# Tuning a minibinder against a DUF86 domain-containing protein

The target is a DUF86 domain-containing protein from *Caldicellulosiruptor*.

Target sequence: MNEKYLEIVQKINELTSTMSEAFDHIMNVQIPQLRFEDSFYLLNDIIEAFFSISSALRVVQDEFDIESLQNTGNEFQERLSELLQMYKQPEAEKLLAKYQNEIMPVYEKWQRHLLSTINRYQA

Starting minibinder sequence: MKEIIEKLEKYLEELEKEGKLTSREVLKVVSFLIEKYGLSEEEAKELKSFAHRYMLEYNIDFMEKIR

This is the structural model for those sequences.
């Protein structure tokens, strides 16, 4: 068992758990309370975690088929870019709809794909 | 206020060059400047608004570069 691989898998699991909690907090607490600035900074933390995971995957790309994972990651990234633009003029109803109807479906798709990919190696 | 905003901008540019620009660091330095200069509520809002716009533009540009 490669210790570097296990460390990376553990980091990825921790980062995705944190991302999920952050999304829940944004949608269920911050946006309903009109705390747009707070949600913007938490969104930045989500984006940082996403790219940390992407960087970690490049370290072990010989061990994983990351090409198809990149496709779902690109879709998630595109939705994040659109979401960032909305923070130029944040509106609670529009932001909440974007998170719930567009961000979360692509995030959950990417997350399932990611975890499926890295958990095959551990099986 | 312009002088304080210029100080913040310069510091954020330095963090960016060093690859250390994160939300945590931005929030820390904004809080530090508010306390150091005893900024009023209105002045603090102005500084936070600048930091927000800086970070928003930074993150949008970052996402475009890695496309």
């Amino acid at each position: 068992m490669n210790e570097k691989y296990l460390e990376i898998v553990q980091k990825i699991n921790e980062l995705t758990s944190t991302m999920s909690e952050a999304f829940d907090h944004i949608m269920n607490v911050q946006i309903p309370q009109l705390r747009f600035e707070d949600s913007f900074y938490l969104l930045n933390d989500i984006i940082e975690a996403f790219f940390s995971i992407s960087s970690a995957l490049r370290v072990v790309q010989d061990e994983f088929d990351i090409e198809s994972l990149q496709n779902t990651g690109n879709e998630f990234q595109e939705r994040l870019s659109e979401l960032l633009q909305m923070y130029k003029q944040p509106e609670a109803e529009k932001l909440l709809a974007k998170y719930q109807n567009e961000i979360m479906p692509v995030y959950e798709k990417w997350q399932r794909h990611l975890l499926s990919t890295i958990n095959r190696y551990q099986a | 206020m312009k002088e304080i905003i210029e100080k913040l901008e310069k510091y954020l540019e330095e963090l960016e060059k060093e690859g250390k620009l994160t939300s945590r660091e931005v929030l820390k330095v904004v809080s530090f400047l508010i306390e150091k200069y005893g900024l009023s509520e209105e002045e603090a809002k102005e500084l936070k608004s600048f930091a927000h716009r800086y970070m928003l533009e930074y993150n949008i540009d970052f996402m475009e570069k890695i496309r």

Every structure and binding effect described here is computed rather than measured.

## 1. I60→V

I60, on the binder's third helix, rests against the target's L84 and Q85. Is I60→V predicted to help binding, hinder it, or neither?

It hinders, so the starting sequence remains our working design. Valine still reaches Q85 but loses L84, which suggests that the shorter side chain gives up useful hydrophobic contact.

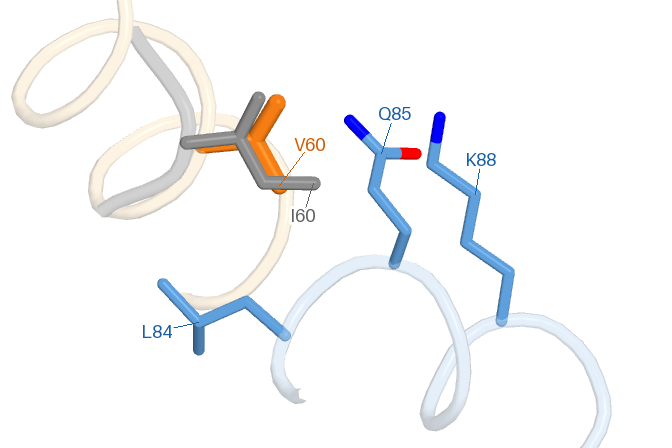
I60→V, with the old side chain in gray, the new one in orange, and target residues L84, Q85 and K88 in blue. Dashes in these pictures mark polar contacts in a single prediction; the description keeps to bonds found in a majority of the models.

## 2. L27→R/N59→K/F62→L

The binder's L27, on helix 2, touches target Y41. On helix 3, N59 hydrogen-bonds to target N44 and touches L84, while F62 meets target F51. Does L27→R/N59→K/F62→L raise predicted affinity?

No, it lowers it, and the variant is dropped. R27 stays against Y41, which binder M55 now also touches. K59 trades its hydrogen bond for a salt bridge to target E48, and L62 only grazes F51. The lost aromatic packing may outweigh the new charge pair, though any of these mutations could contribute.

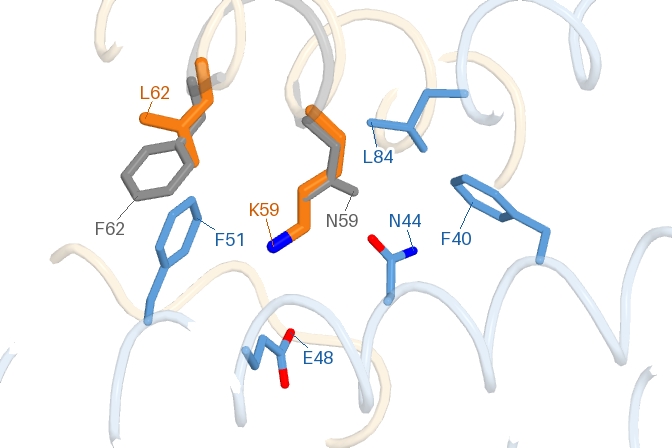
N59→K/F62→L with target F40, N44, E48, F51 and L84.

## 3. T22→D/S23→A/I66→L

The binder's loop residue T22 lies against target E48, and S23 touches target Y41 while hydrogen-bonding to N44. Near the binder's end, I66 contacts target F51 and Q77. Is T22→D/S23→A/I66→L bad news for predicted binding?

Yes, very bad, and the working design stands. D22 puts a negative charge beside the negative E48, A23 has no hydroxyl to offer N44, and L66 loses Q77. Repulsion and the missing hydrogen bond are both plausible causes.

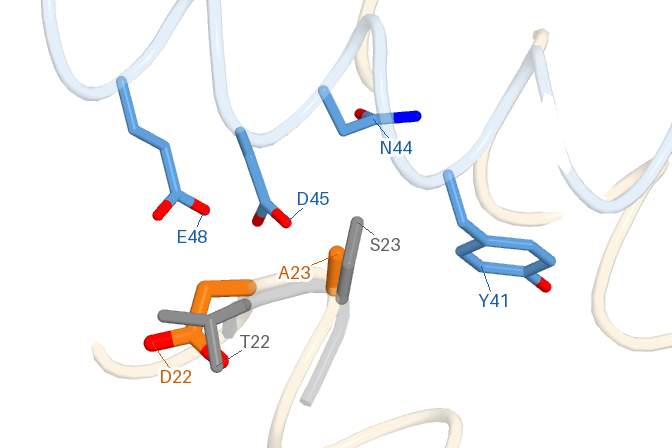
T22→D/S23→A with target Y41, N44, D45 and E48.

## 4. L27→I/A51→F/M55→Y

Binder L27 leans on target Y41, binder A51 just brushes that ring, and binder M55 sits against target F40. What is the computed verdict on L27→I/A51→F/M55→Y: help, hindrance or neither?

A major hindrance, so it is discarded. The variant has no reliable placement on the target, leaving no contacts to interpret. The added rings may crowd the surface around F40 and Y41.

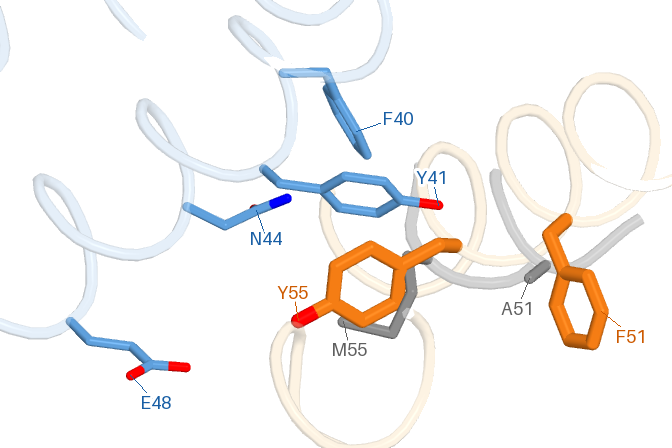
A51→F/M55→Y with target F40, Y41, N44 and E48.

## 5. T22→Y/S23→Y/R67→K

Binder T22 contacts target E48, and binder S23 engages target Y41 and N44. The binder's last residue, R67, makes a salt bridge with target E78. Is T22→Y/S23→Y/R67→K expected to gain affinity?

No, predicted affinity falls sharply, and nothing is kept. No trustworthy bound arrangement emerges. Perhaps tyrosines are too bulky for a spot where small hydroxyl side chains approach the target closely.

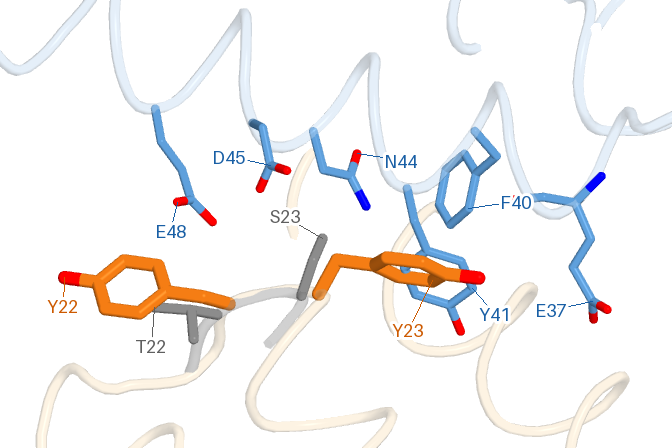
T22→Y/S23→Y, laid onto the working design's pose, with target Y41, N44, D45 and E48.

## 6. L27→G/L56→A/N59→W

Binder L56 nestles among the target's F40, L84, Y87 and K88. Binder L27 covers target Y41, and binder N59 meets target N44 and L84. Does L27→G/L56→A/N59→W spell trouble for modelled binding?

Yes, serious trouble, and the variant is set aside. W59 keeps a hydrogen bond to N44 and spreads onto target I47, E48 and F51. Binder E57 gains a salt bridge to K88, and binder M63 reaches I47. But G27 nearly lets go of Y41, A56 loses Y87 and K88, and binder S23 loses its bond to N44. The additions apparently cannot repay those losses.

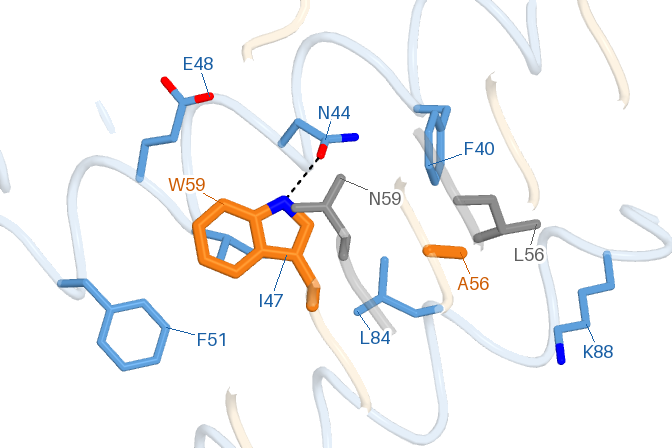
L56→A/N59→W with target F40, N44, I47, E48, F51, L84 and K88.

## 7. I66→N

At the end of the binder's third helix, I66 lies against target F51 and Q77. Should we expect I66→N to help binding, hinder it, or neither?

It is predicted to help, and N66 joins the working design. Asparagine keeps the F51 contact and makes a backbone hydrogen bond with Q77. A polar residue may suit this edge of the interface better than a purely hydrophobic one.

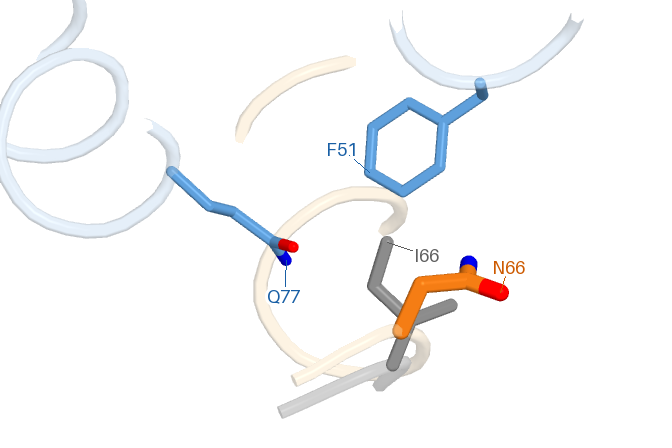
I66→N with target F51 and Q77.

## 8. L56→A

Binder L56 fills the space between target F40, L84, Y87 and K88. Does L56→A alone improve computed affinity?

No, it greatly reduces it, so leucine stays. Alanine reaches only F40. Further along the binder, N59 loses L84, and N66 loses both target F51 and its hydrogen bond with Q77. This suggests that L56 is an anchor that seats the rest of the helix.

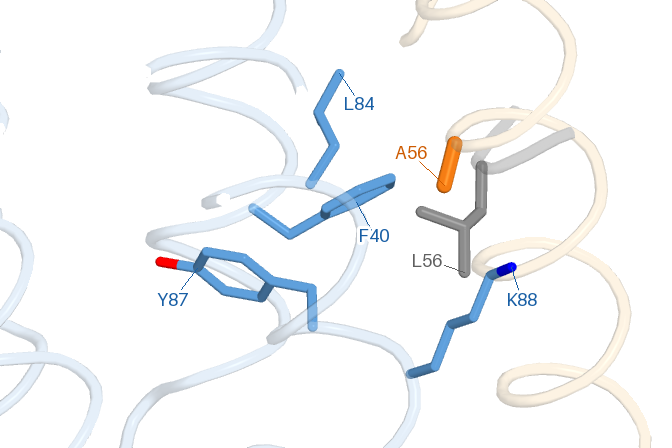
L56→A with target F40, L84, Y87 and K88.

## 9. L27→V/N59→D/R67→P

Binder L27 touches target Y41, binder N59 engages target N44 and L84, and binder R67 pairs with target E78. Is L27→V/N59→D/R67→P bad news for predicted binding?

Yes, and the working design is unchanged. V27 and D59 keep their predecessors' contacts, but P67 gives up the salt bridge and merely skims target Q77, while binder N66 slips off target F51. A loosened tail could be responsible, as could the extra negative charge near an acidic stretch of the target.

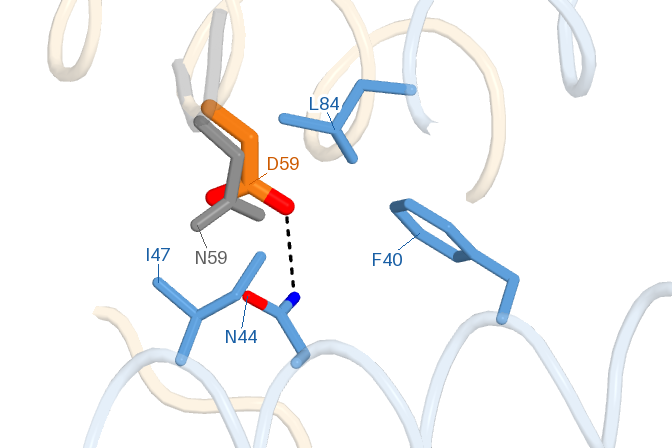
N59→D with target F40, N44, I47 and L84.

## 10. L56→K/I60→L

The binder's L56 and I60 share target L84, and L56 also touches target F40, Y87 and K88. In the prediction, is L56→K/I60→L a help, a hindrance or neither?

A severe hindrance, and both mutations are dropped. The binder can no longer be placed with confidence. Putting a charge into the largely hydrophobic site of L56 is the likelier cause, although I60→L is not tested separately.

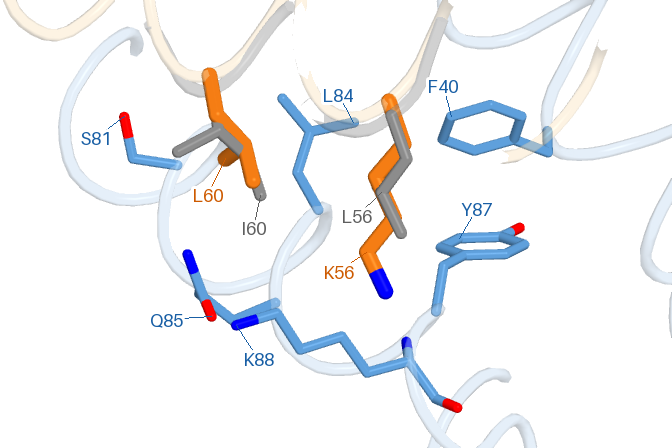
L56→K/I60→L with target F40, L84, Q85, Y87 and K88.

## 11. M55→A/N59→M

Binder M55 rests on target F40. One helical turn away, N59 hydrogen-bonds to target N44 and touches L84. Does M55→A/N59→M bring a gain in modelled affinity?

Yes, and both mutations enter the working design. A55 still touches F40, while M59 gives up the hydrogen bond and lies along target N44, I47 and L84. Elsewhere in the binder, H52 picks up target E37, I60 picks up target Q85 and K88, and M63 loses target Q77. Hydrophobic contact at 59 may be worth more than the polar bond, but trimming 55 could also matter.

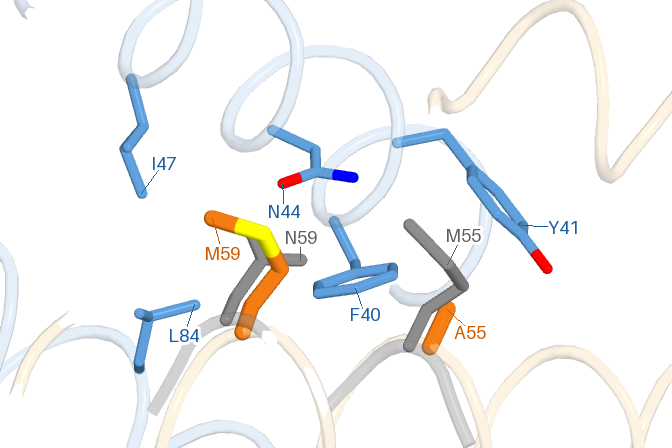
M55→A/N59→M with target F40, Y41, N44, I47 and L84.

## 12. L56→A

Now neighboured by A55 and M59, binder L56 still contacts target F40, L84, Y87 and K88. Is L56→A bad news for computed binding in this setting?

Yes, very bad, and L56 is retained. This time the variant finds no dependable position on the target. The changes nearby do not seem to make the anchor any less necessary.

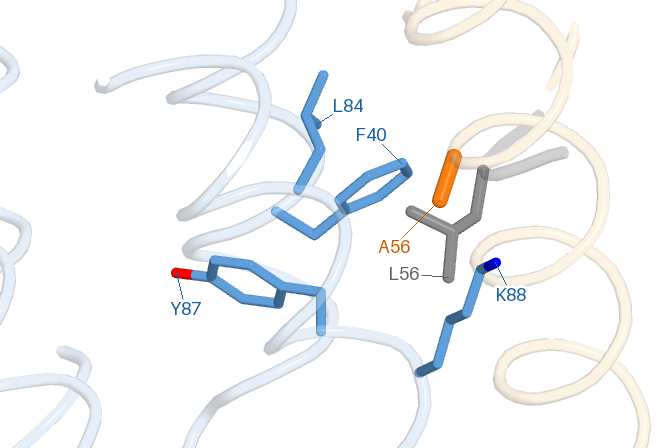
L56→A with target F40, L84, Y87 and K88.

## 13. S23→N/M59→Y

Binder S23 hydrogen-bonds to target N44 and the backbone of Y41, while binder M59 touches target N44, I47 and L84. Is S23→N/M59→Y predicted to help, hinder or do neither?

It hinders greatly and is not carried forward. N23 adds a hydrogen bond to target D45, and Y59 adds one to target E48. However, Y59 leaves I47, binder V26 loses Y41, and binder I60 loses target K88, though M63 regains target Q77. The larger side chains may disturb the fit, and new hydrogen bonds often gain little because they replace bonds to water.

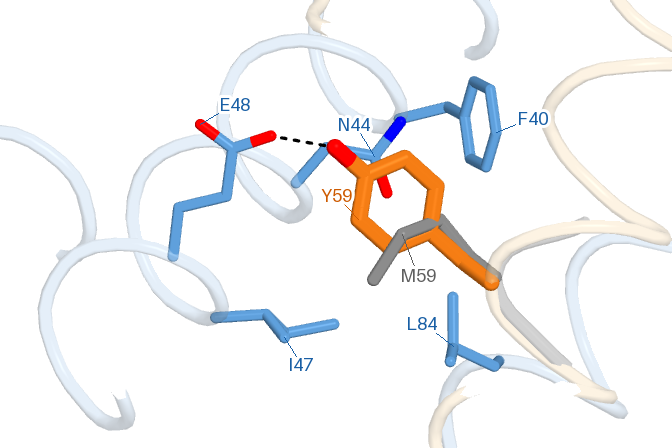
M59→Y with target F40, N44, I47, E48 and L84.

## 14. K45→E/H52→F/M59→V

On the binder's third helix, K45 has no lasting target contact, H52 touches target E37 and F40, and M59 meets target N44, I47 and L84. Does K45→E/H52→F/M59→V increase predicted affinity?

Yes, and this variant becomes the working design. F52 keeps the histidine's partners, reaches target Y87 and makes a backbone hydrogen bond with target Y41. V59 settles against F40 and L84. E45 stays out of contact, and binder I60 loses target Q85 and K88. Better hydrophobic coverage around F40 is a plausible explanation, though no single mutation can take the credit.

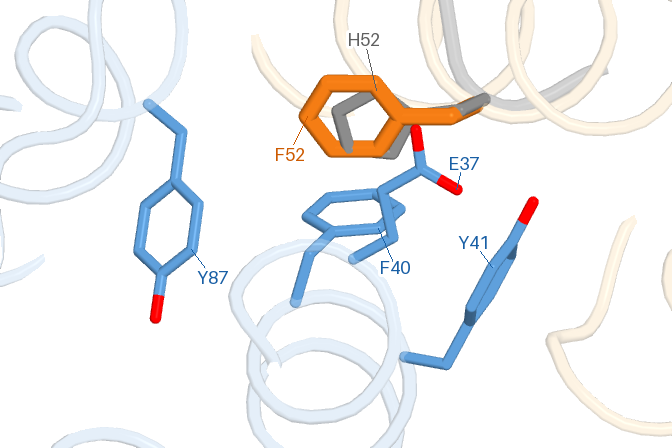
H52→F with target E37, F40, Y41 and Y87.

## 15. E25→A/S49→R

Binder E25, on helix 2, makes no consistent target contact, and S49, on helix 3, only brushes target E37. Does E25→A/S49→R spell trouble for expected binding?

Yes, a great deal, so it is discarded. A25 remains out of contact, R49 still only brushes E37, and binder M63 gains target L84. The contacts do not explain this drop.

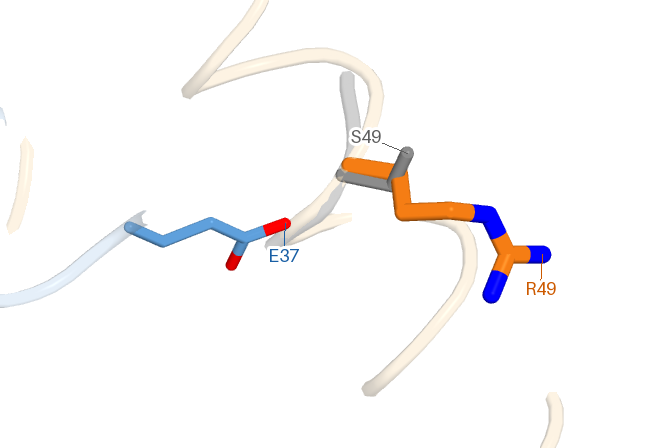
S49→R with target E37.

## 16. L27→F/E57→P

Binder L27 sits against target Y41, while binder E57 scarcely reaches target K88. What is the modelled verdict on L27→F/E57→P: help, hindrance or neither?

A large hindrance, and the working design stays. No convincing bound arrangement is found. Proline lacks the backbone hydrogen a helix relies on and may distort helix 3 right beside L56, though the bulkier F27 could contribute too.

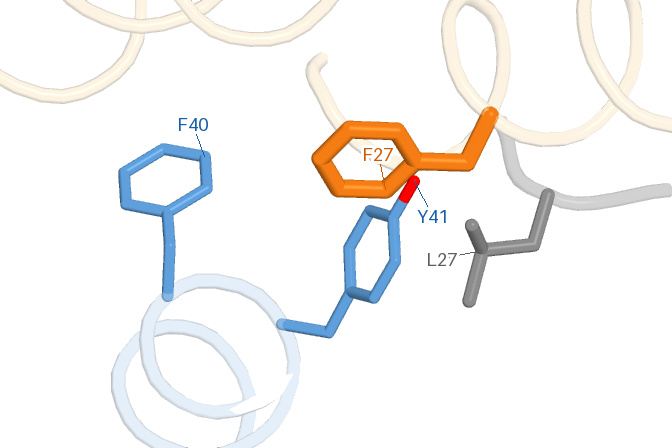
L27→F with target F40 and Y41.

## 17. S31→K

S31, on the binder's second helix, has no regular partner on the target. Is S31→K predicted to gain affinity?

No, computed affinity is about the same, and serine stays. Lysine makes no lasting contact either, which probably explains the indifference.

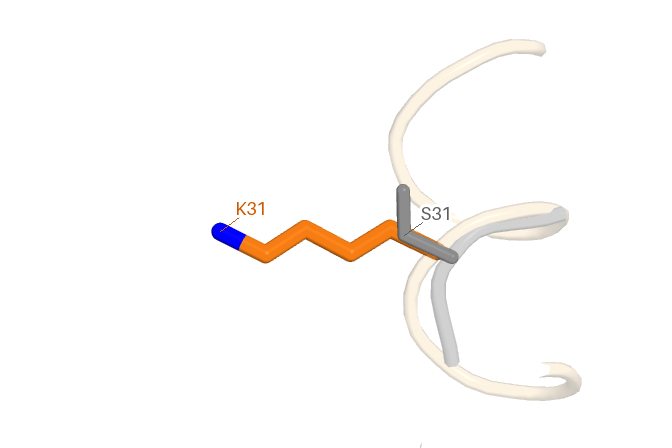
S31→K, with no target residue close enough to be drawn.

## The resulting design

The best design is the variant from section 14. It carries K45→E/H52→F/M55→A/N59→V/I66→N relative to the start, is predicted to bind far better, and has a confidently modelled interface.

Final sequence: MKEIIEKLEKYLEELEKEGKLTSREVLKVVSFLIEKYGLSEEEAEELKSFAFRYALEYVIDFMEKNR

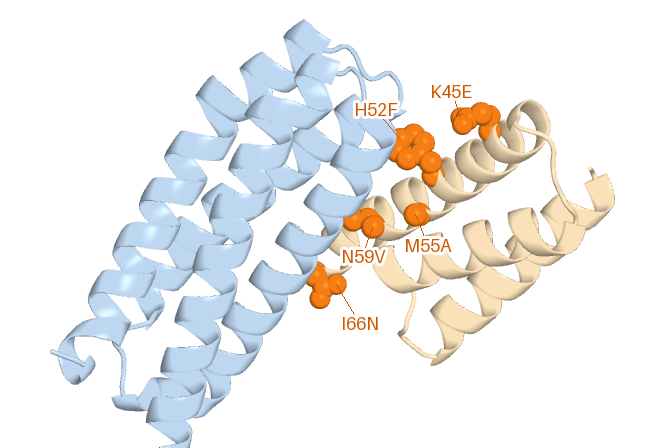
The final complex, with the target in pale blue, the binder in pale orange, and side chains that differ from the start as orange spheres.

## What this target wants from a binder

The predictions favor a helix that lays hydrophobic side chains over the target's F40, L84 and Y87. Binder L56 has the strongest support, since shrinking it alone is very costly in both backgrounds tried, and isoleucine beats valine at 60. Around them, the favored combination is an aromatic F52, a small A55 and a modest nonpolar residue at 59, although these arrive only in grouped mutations.

Toward the binder's end, F62 and M63 cover target F51, and asparagine is preferred to isoleucine at 66, beside target Q77. At the start of helix 2, the predictions favor keeping the binder's small, polar T22 and S23 next to target E48 and N44, with binder V26 and L27 against target Y41.

They argue against alanine at binder position 56 and, less certainly because other mutations come along, against lysine there, charges or large rings at 59, a negative charge at 22, bulk at 22 and 23, and proline within helix 3. Extra hydrogen bonds and salt bridges do not rescue the predicted binding of variants that also give up important packing.